Side-chain edits in a minibinder against DinB

The target was the putative damage-inducible protein DinB from Lewinellaceae.

Target sequence: MFDRIFAYHRAVNDRLLYELDSHGHELPERSYPLFCHILNAHQIWNARILNRPPFGVRDVHTYDDCSDIIGDNHRDTLTILEQFDLETEIAYVNSRGDAFTNTVSDILFHVANHTTHHRGQLIADFRASGIDPIVTDYIVYRRND

Starting binder sequence: KISPREFFDLQVLIYKSAKELALASGSLSEKDFDSEEEFSDKANKEYWKLVKKGRKKLKKLFNS

This is the structural model for those sequences.
């Protein structure tokens, strides 16, 4: 299940990066940091599971770095799915210093859900700017369109 | 005049500079930003003011 969901998110993130490259000068100031935040949060959660250095929540990346991060995030999530039981508990500390524990399955669902939430905001920015957004529906992705 | 790709990469410097200045002044924090409010004008006024100013100059170069 998660392998299909994250393949979908990778595909849409690649397409959105292309759209942001083409239309970035037409979008409001929040749009690009919002896209970077999607990538950062995915990297941060992967890093918490894999015990690697996390990105900053507000990091902003160049085009080429975003392209690399989209690929790295996907690869790292596939590594997690290969190496961890979904019920494994992960201890972590948030940016405020608070300690928590969550299962790998809840973390991966959170990443997928968080991505959809902020992507909806990004799609709204395209529409508000008079740009026809790409189709991002998961079920459309699965149809071989 | 600058290209869409040049605009894309140059705006990164604007966001990074705005973040550094806002953090130094204490008007921005590195708190967990999983909520929608972390990207609103109301929550991070100085950061977005700095970003808007810089992007306005960059848009003039793009449209020249």
């Amino acid at each position: 299940m998660f392998d299909r969901i994250f393949a979908y998110h990778r595909a849409v993130n690649d397409r959105l990066l292309y759209e942001l490259d083409s239309h970035g000068h037409e979008l409001p100031e929040r749009s690009y940091p919002l896209f970077c935040h999607i990538l950062n949060a995915h990297q941060i959660w992967n890093a918490r599971i894999l015990n690697r250095p996390p990105f900053g929540v507000r990091d902003v990346h160049t085009y080429d770095d975003c392209s690399d991060i989209i690929g790295d995030n996907h690869r790292d999530t596939l590594t997690i799915l290969e190496q961890f039981d979904l019920e494994t508990e992960i201890a972590y500390v948030n940016s405020r210093g608070d300690a928590f524990t969550n299962t790998v399955s809840d973390i991966l669902f959170h990443v997928a859900n968080h991505t959809t939430h902020h992507r909806g905001q990004l799609i709204a920015d395209f529409r508000a700017s008079g740009i026809d957004p790409i189709v991002t529906d998961y079920i459309v992705y699965r149809r071989n369109d | 005049k600058i290209s869409p790709r040049e605009f894309f990469d140059l705006q990164v410097l604007i966001y990074k500079s705005a973040k550094e200045l806002a953090l130094a002044s204490g008007s921005l924090s590195e708190k967990d930003f999983d909520s929608e409010e972390e990207f609103s004008d109301k929550a991070n006024k100085e950061y977005w003011k700095l970003v808007k100013k810089g992007r306005k100059k960059l848009k003039k170069l793009f449209n020249s």

All structures and binding outcomes described here were predicted by computer, and none was measured.

1. The first candidate combined Q11→I and E38→A. Q11, in the binder's first helix, lay against target Y32, while E38, in a loop, only grazed target R58. The candidate was expected to be a much weaker binder than the parent sequence. I11 still met Y32 and A38 rested on R58, so the contacts did not explain the decline.

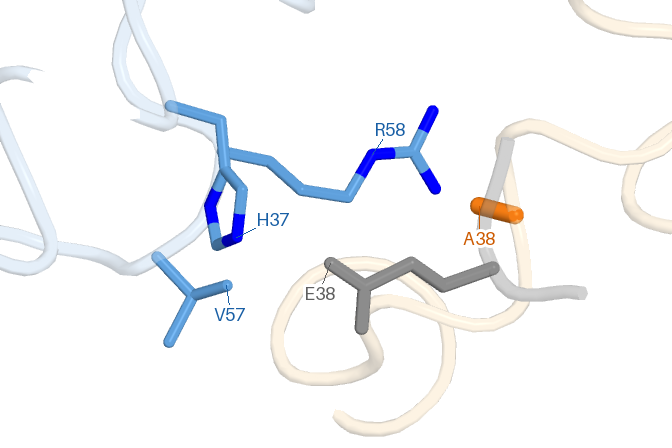
E38→A beside target H37, V57 and R58, with the old side chain gray, the new one orange and target residues blue. Each close-up shows one of several predicted models, with close polar atoms joined by dashes; the description keeps to bonds found in a majority of the models.

2. R5→L replaced a first-helix arginine that touched target Y63 and formed a salt bridge with target D21. By the score, the result was inferior. L5 scarcely reached D21, and binder D9 lost its hydrogen bond to the Y63 backbone. Removing the charge probably loosened this end of the helix.

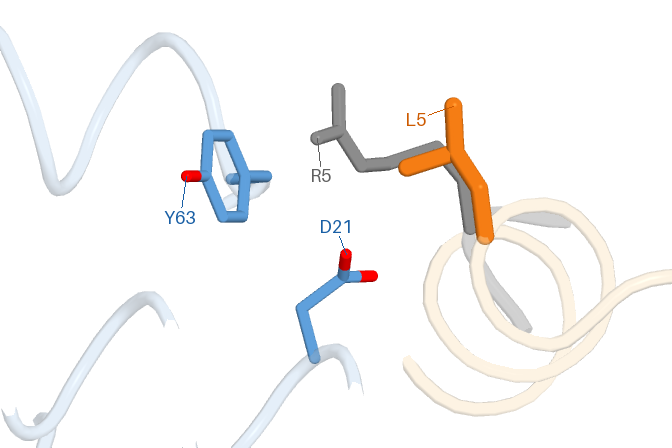
R5→L with target D21 and Y63.

3. E36→D shortened a loop residue with no lasting target contact. R55→E reversed the charge of a third-helix residue that lay against target E29 and hydrogen-bonded to the backbone of target G24 and L27. Much weaker binding was expected. D36 gained a backbone hydrogen bond to target S95, but E55 lost the arginine's bonds and placed an acid beside E29, a plausible though unisolated cause.

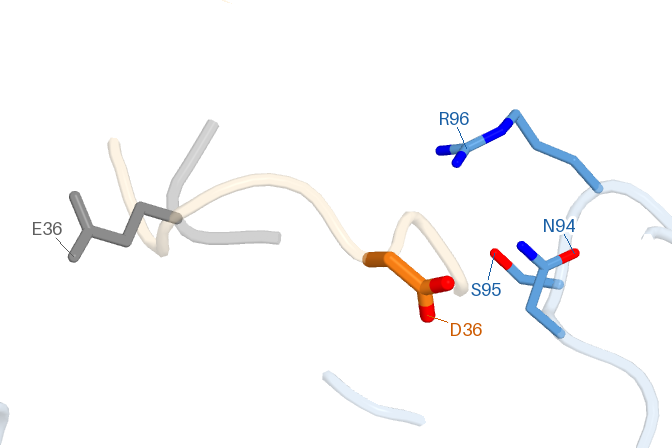
E36→D with target N94, S95 and R96, the old binder laid onto the new pose.

4. F8→M altered a first-helix residue nestled among target L17, L20, D21, Y32, T62 and Y63. This candidate was superior by the score and became the parent sequence. M8 retained L20, D21, Y32 and Y63. Since contacts were lost rather than gained, the benefit may have come from a flexible chain fitting more comfortably than a rigid ring.

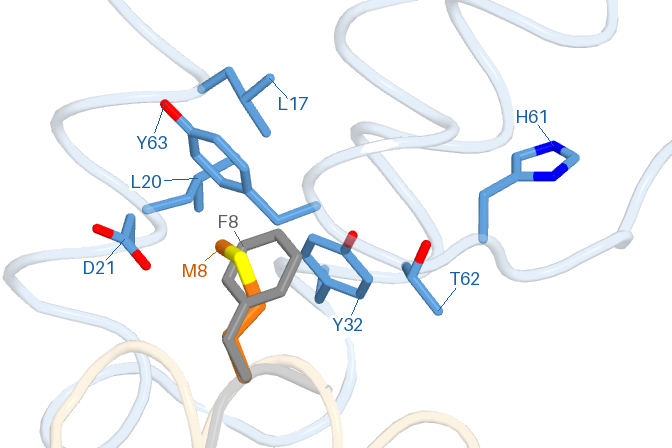
F8→M among target L17, L20, D21, Y32, H61, T62 and Y63.

5. F39→Y was paired with Y47→F. The binder's loop residue F39 touched target P33, L34, H37 and R58, and Y47, in the third helix, brushed R58. A weaker binder was expected. Y39 kept only L34 and H37, F47 made no persistent contact, and binder E38 lost its backbone hydrogen bond to R58. The looser hold on R58 may have been responsible.

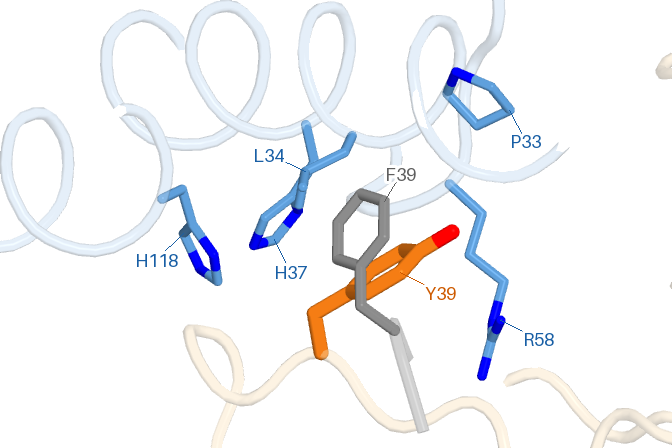
F39→Y with target P33, L34, H37, R58 and H118, the old binder laid onto the new pose.

6. Q11→I was next made alone, at a glutamine that now only skimmed target Y32. It proved far inferior by the score. I11 had no stable contact, binder M8 left target L20 and Y63, and binder D9 lost its bond to Y63. The branched side chain may have unsettled the helix, and could also account for the first candidate's decline.

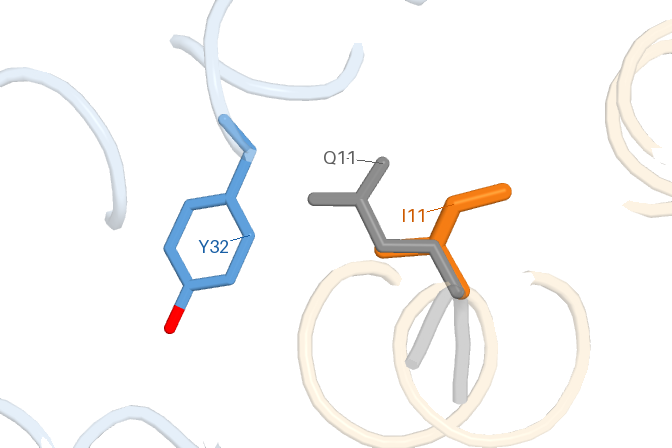
Q11→I beside target Y32.

7. Y15→R removed a first-helix ring that lay on target Y32, P33 and V60 and hydrogen-bonded to the backbone of target E29. The candidate was expected to bind far more weakly. R15 kept P33 and V60 but lost Y32 and the hydrogen bond. A long, charged side chain apparently suited this largely nonpolar patch poorly.

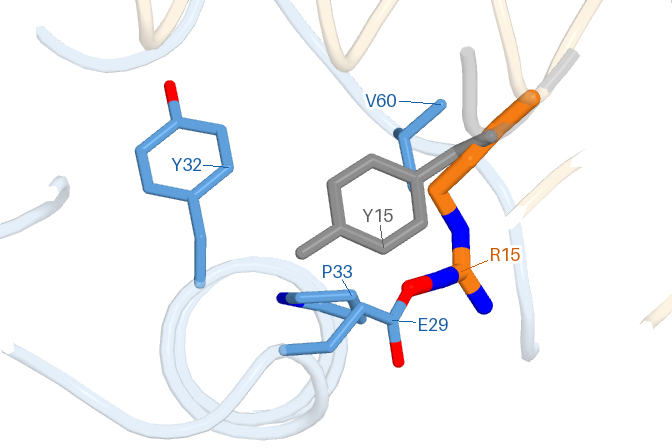
Y15→R with target E29, Y32, P33 and V60.

8. Y15→W enlarged the same ring, with its contacts to target E29, Y32, P33 and V60. The score placed this candidate far below the parent sequence. W15 preserved those interactions, yet binder M8 lost target L20 and Y63, and binder D9 lost its bond to Y63. The extra bulk probably displaced the helix.

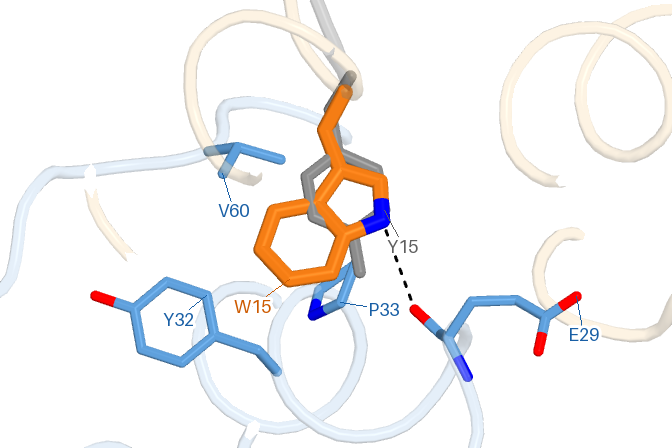
Y15→W with target E29, Y32, P33 and V60.

9. V12→F changed a first-helix residue touching target V60 and H61, and E37→T changed a loop residue salt-bridged to target R96. Binding was expected to be weaker. F12 additionally reached target T62, but the salt bridge disappeared, as did binder D9's bond to target Y63. Either crowding or the lost charge could have contributed.

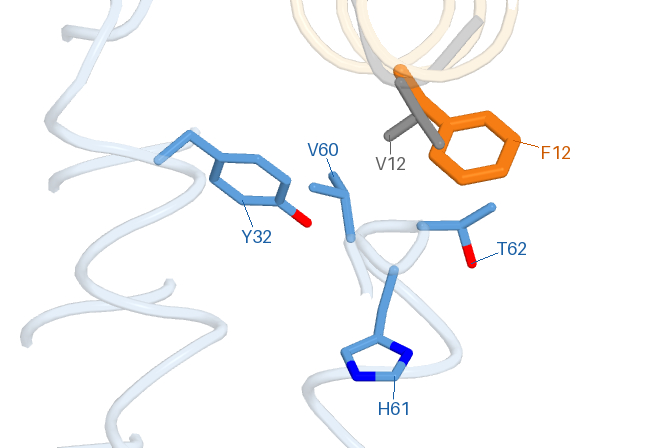
V12→F with target Y32, V60, H61 and T62.

10. M8→F restored the ring where methionine met target L20, D21, Y32 and Y63. It came with R55→F, at the arginine bonded to the backbone of target G24 and L27. The pair was inferior by the score. F8 regained target L17, while F55 lay on target E29 without those hydrogen bonds. Because phenylalanine was already disfavored at position 8, the cost of F55 remained uncertain.

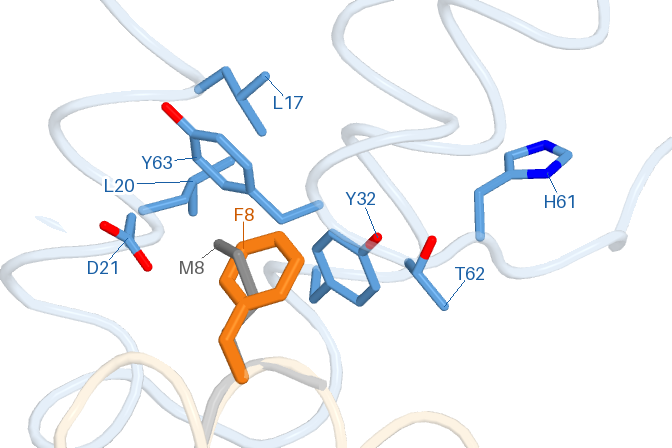
M8→F among target L17, L20, D21, Y32, H61, T62 and Y63.

11. Y15→V shrank the residue touching target E29, Y32, P33 and V60, while E38→K reversed the charge of a loop residue with a backbone hydrogen bond to target R58. Expected binding was essentially unchanged, and the parent sequence was retained. V15 touched only V60, K38 kept the bond, and binder K16 reached V60. Position 15 may have tolerated a small side chain better than an oversized one, although K38 could have masked a loss.

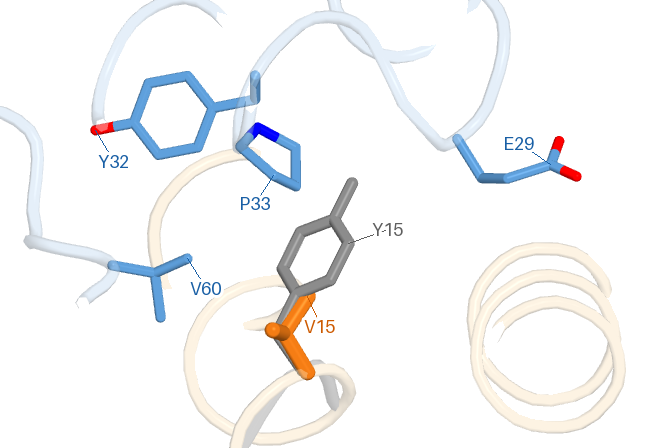
Y15→V with target E29, Y32, P33 and V60.

12. F7→L and M8→L changed neighbors in the first helix. F7 covered target G24 and H25, and M8 met target L20, D21, Y32 and Y63. This candidate was expected to be a weaker binder. L7 kept only H25, L8 kept only Y32 and Y63, and binder F62 lost H25. The leucines seemingly lacked the reach to cover this surface.

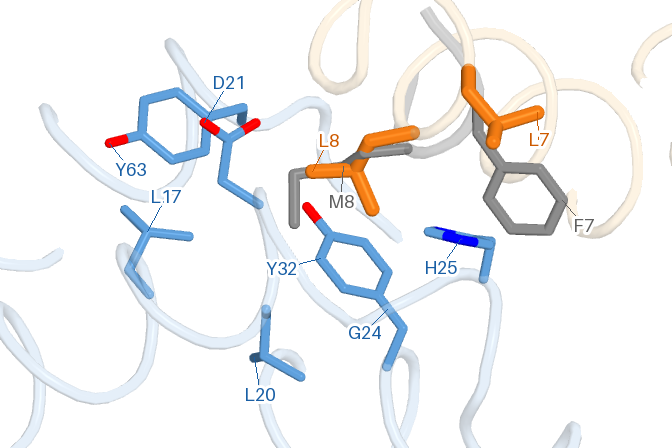
F7→L and M8→L with target L17, L20, D21, G24, H25, Y32 and Y63.

13. F62→Y added a hydroxyl to the third-helix ring resting on target H25. By the score it was about level with the parent sequence, which stayed in place. Y62 made the same contact, suggesting that the hydroxyl mattered little.

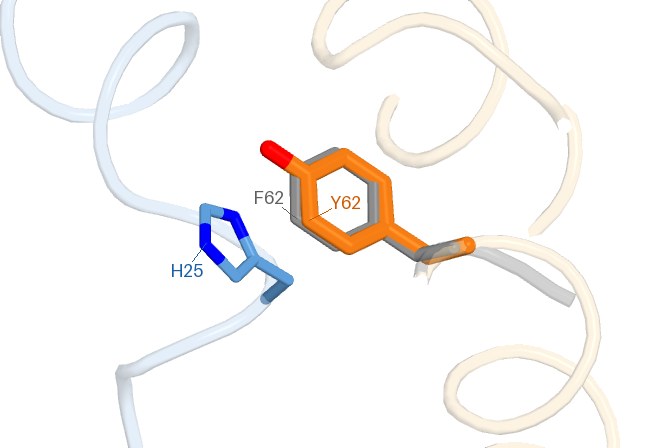
F62→Y beside target H25.

14. M8→F, at the site bounded by target L20, D21, Y32 and Y63, was combined with V51→L, at a third-helix residue against target E29. A much weaker binder was expected. F8 again added target L17, whereas L51 hardly met E29. The decline exceeded the earlier difference between phenylalanine and methionine, so L51 probably added a penalty.

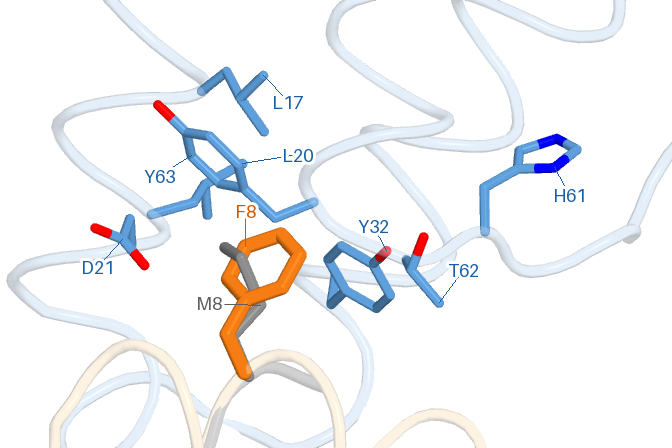
M8→F among target L17, L20, D21, Y32, H61, T62 and Y63.

15. F39→W enlarged the loop residue touching target P33, L34, H37 and R58, and K42→S shortened a third-helix residue with no regular target contact. The candidate was superior by the score and became the parent sequence. W39 touched only R58, and S42 remained out of contact. Binder D32 and E37 gained backbone hydrogen bonds to R58 as E38 lost its own, and binder E36 reached H37. The loop seemed to settle around the arginine, whose charge suits an indole ring, but neither edit could be credited alone.

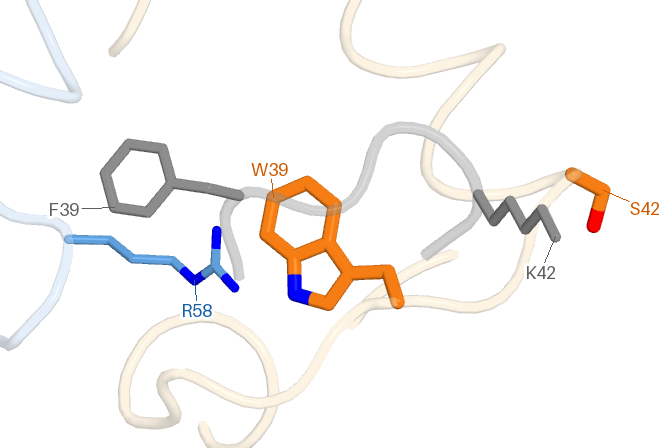
F39→W and K42→S with target R58, the old binder laid onto the new pose.

16. R5→K and E37→D both conserved charge. Binder R5 touched target Y63 and was salt-bridged to target D21, while binder E37 had a salt bridge to target R96 and a backbone hydrogen bond to target R58. Weaker binding was expected. K5 barely reached its partners, D37 kept only R96, and binder M8 and D9 both lost Y63. Charge alone apparently did not suffice without the original reach and shape.

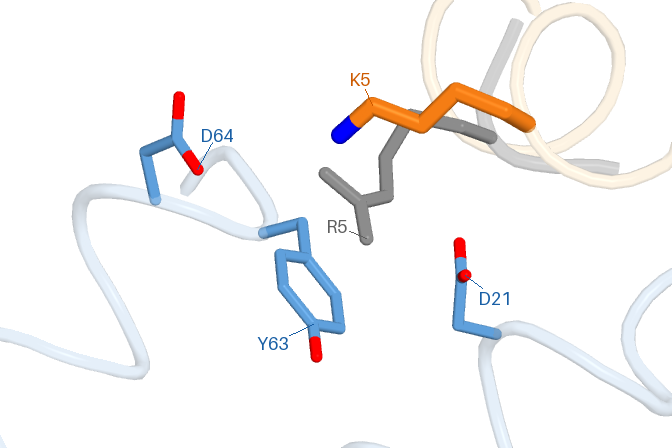
R5→K with target D21, Y63 and D64.

The best design overall was candidate 15, which carried F8→M, F39→W and K42→S. It had a confidently predicted interface and was expected to be a much stronger binder than the starting design.

Final binder sequence: KISPREFMDLQVLIYKSAKELALASGSLSEKDFDSEEEWSDSANKEYWKLVKKGRKKLKKLFNS

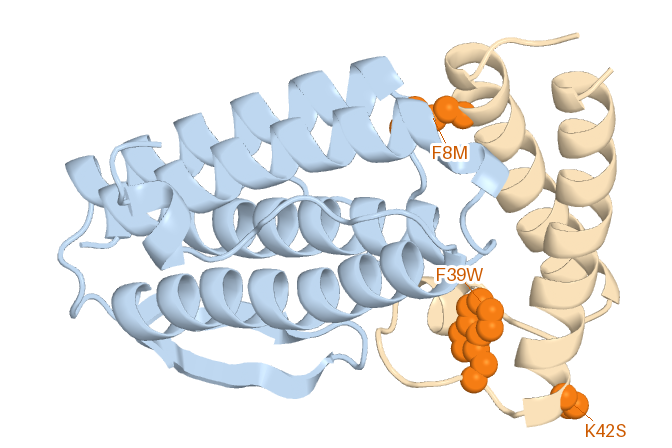
The final complex, with the target pale blue, the binder pale orange and side chains that differ from the start as orange spheres.

The predictions favored a closely seated first helix, with binder R5 paired to target D21, F7 over target G24 and H25, and a flexible M8 among target L20, Y32 and Y63. Binder D9's hydrogen bond to the Y63 backbone vanished in several inferior candidates. Isoleucine at binder position 11 and arginine or tryptophan at 15 were strongly disfavored, while glutamine and tyrosine served well there.

Elsewhere, the favored design placed binder W39, introduced together with S42, against target R58, and E37 against target R96. Its third helix set W48, a compact V51 and K52 around target E29, with R55 bonded to the target backbone, and either phenylalanine or tyrosine at binder position 62 suited target H25. Much of this evidence came from paired edits, but overall the predictions favored preserving the charged anchors and avoiding extra bulk along the first helix.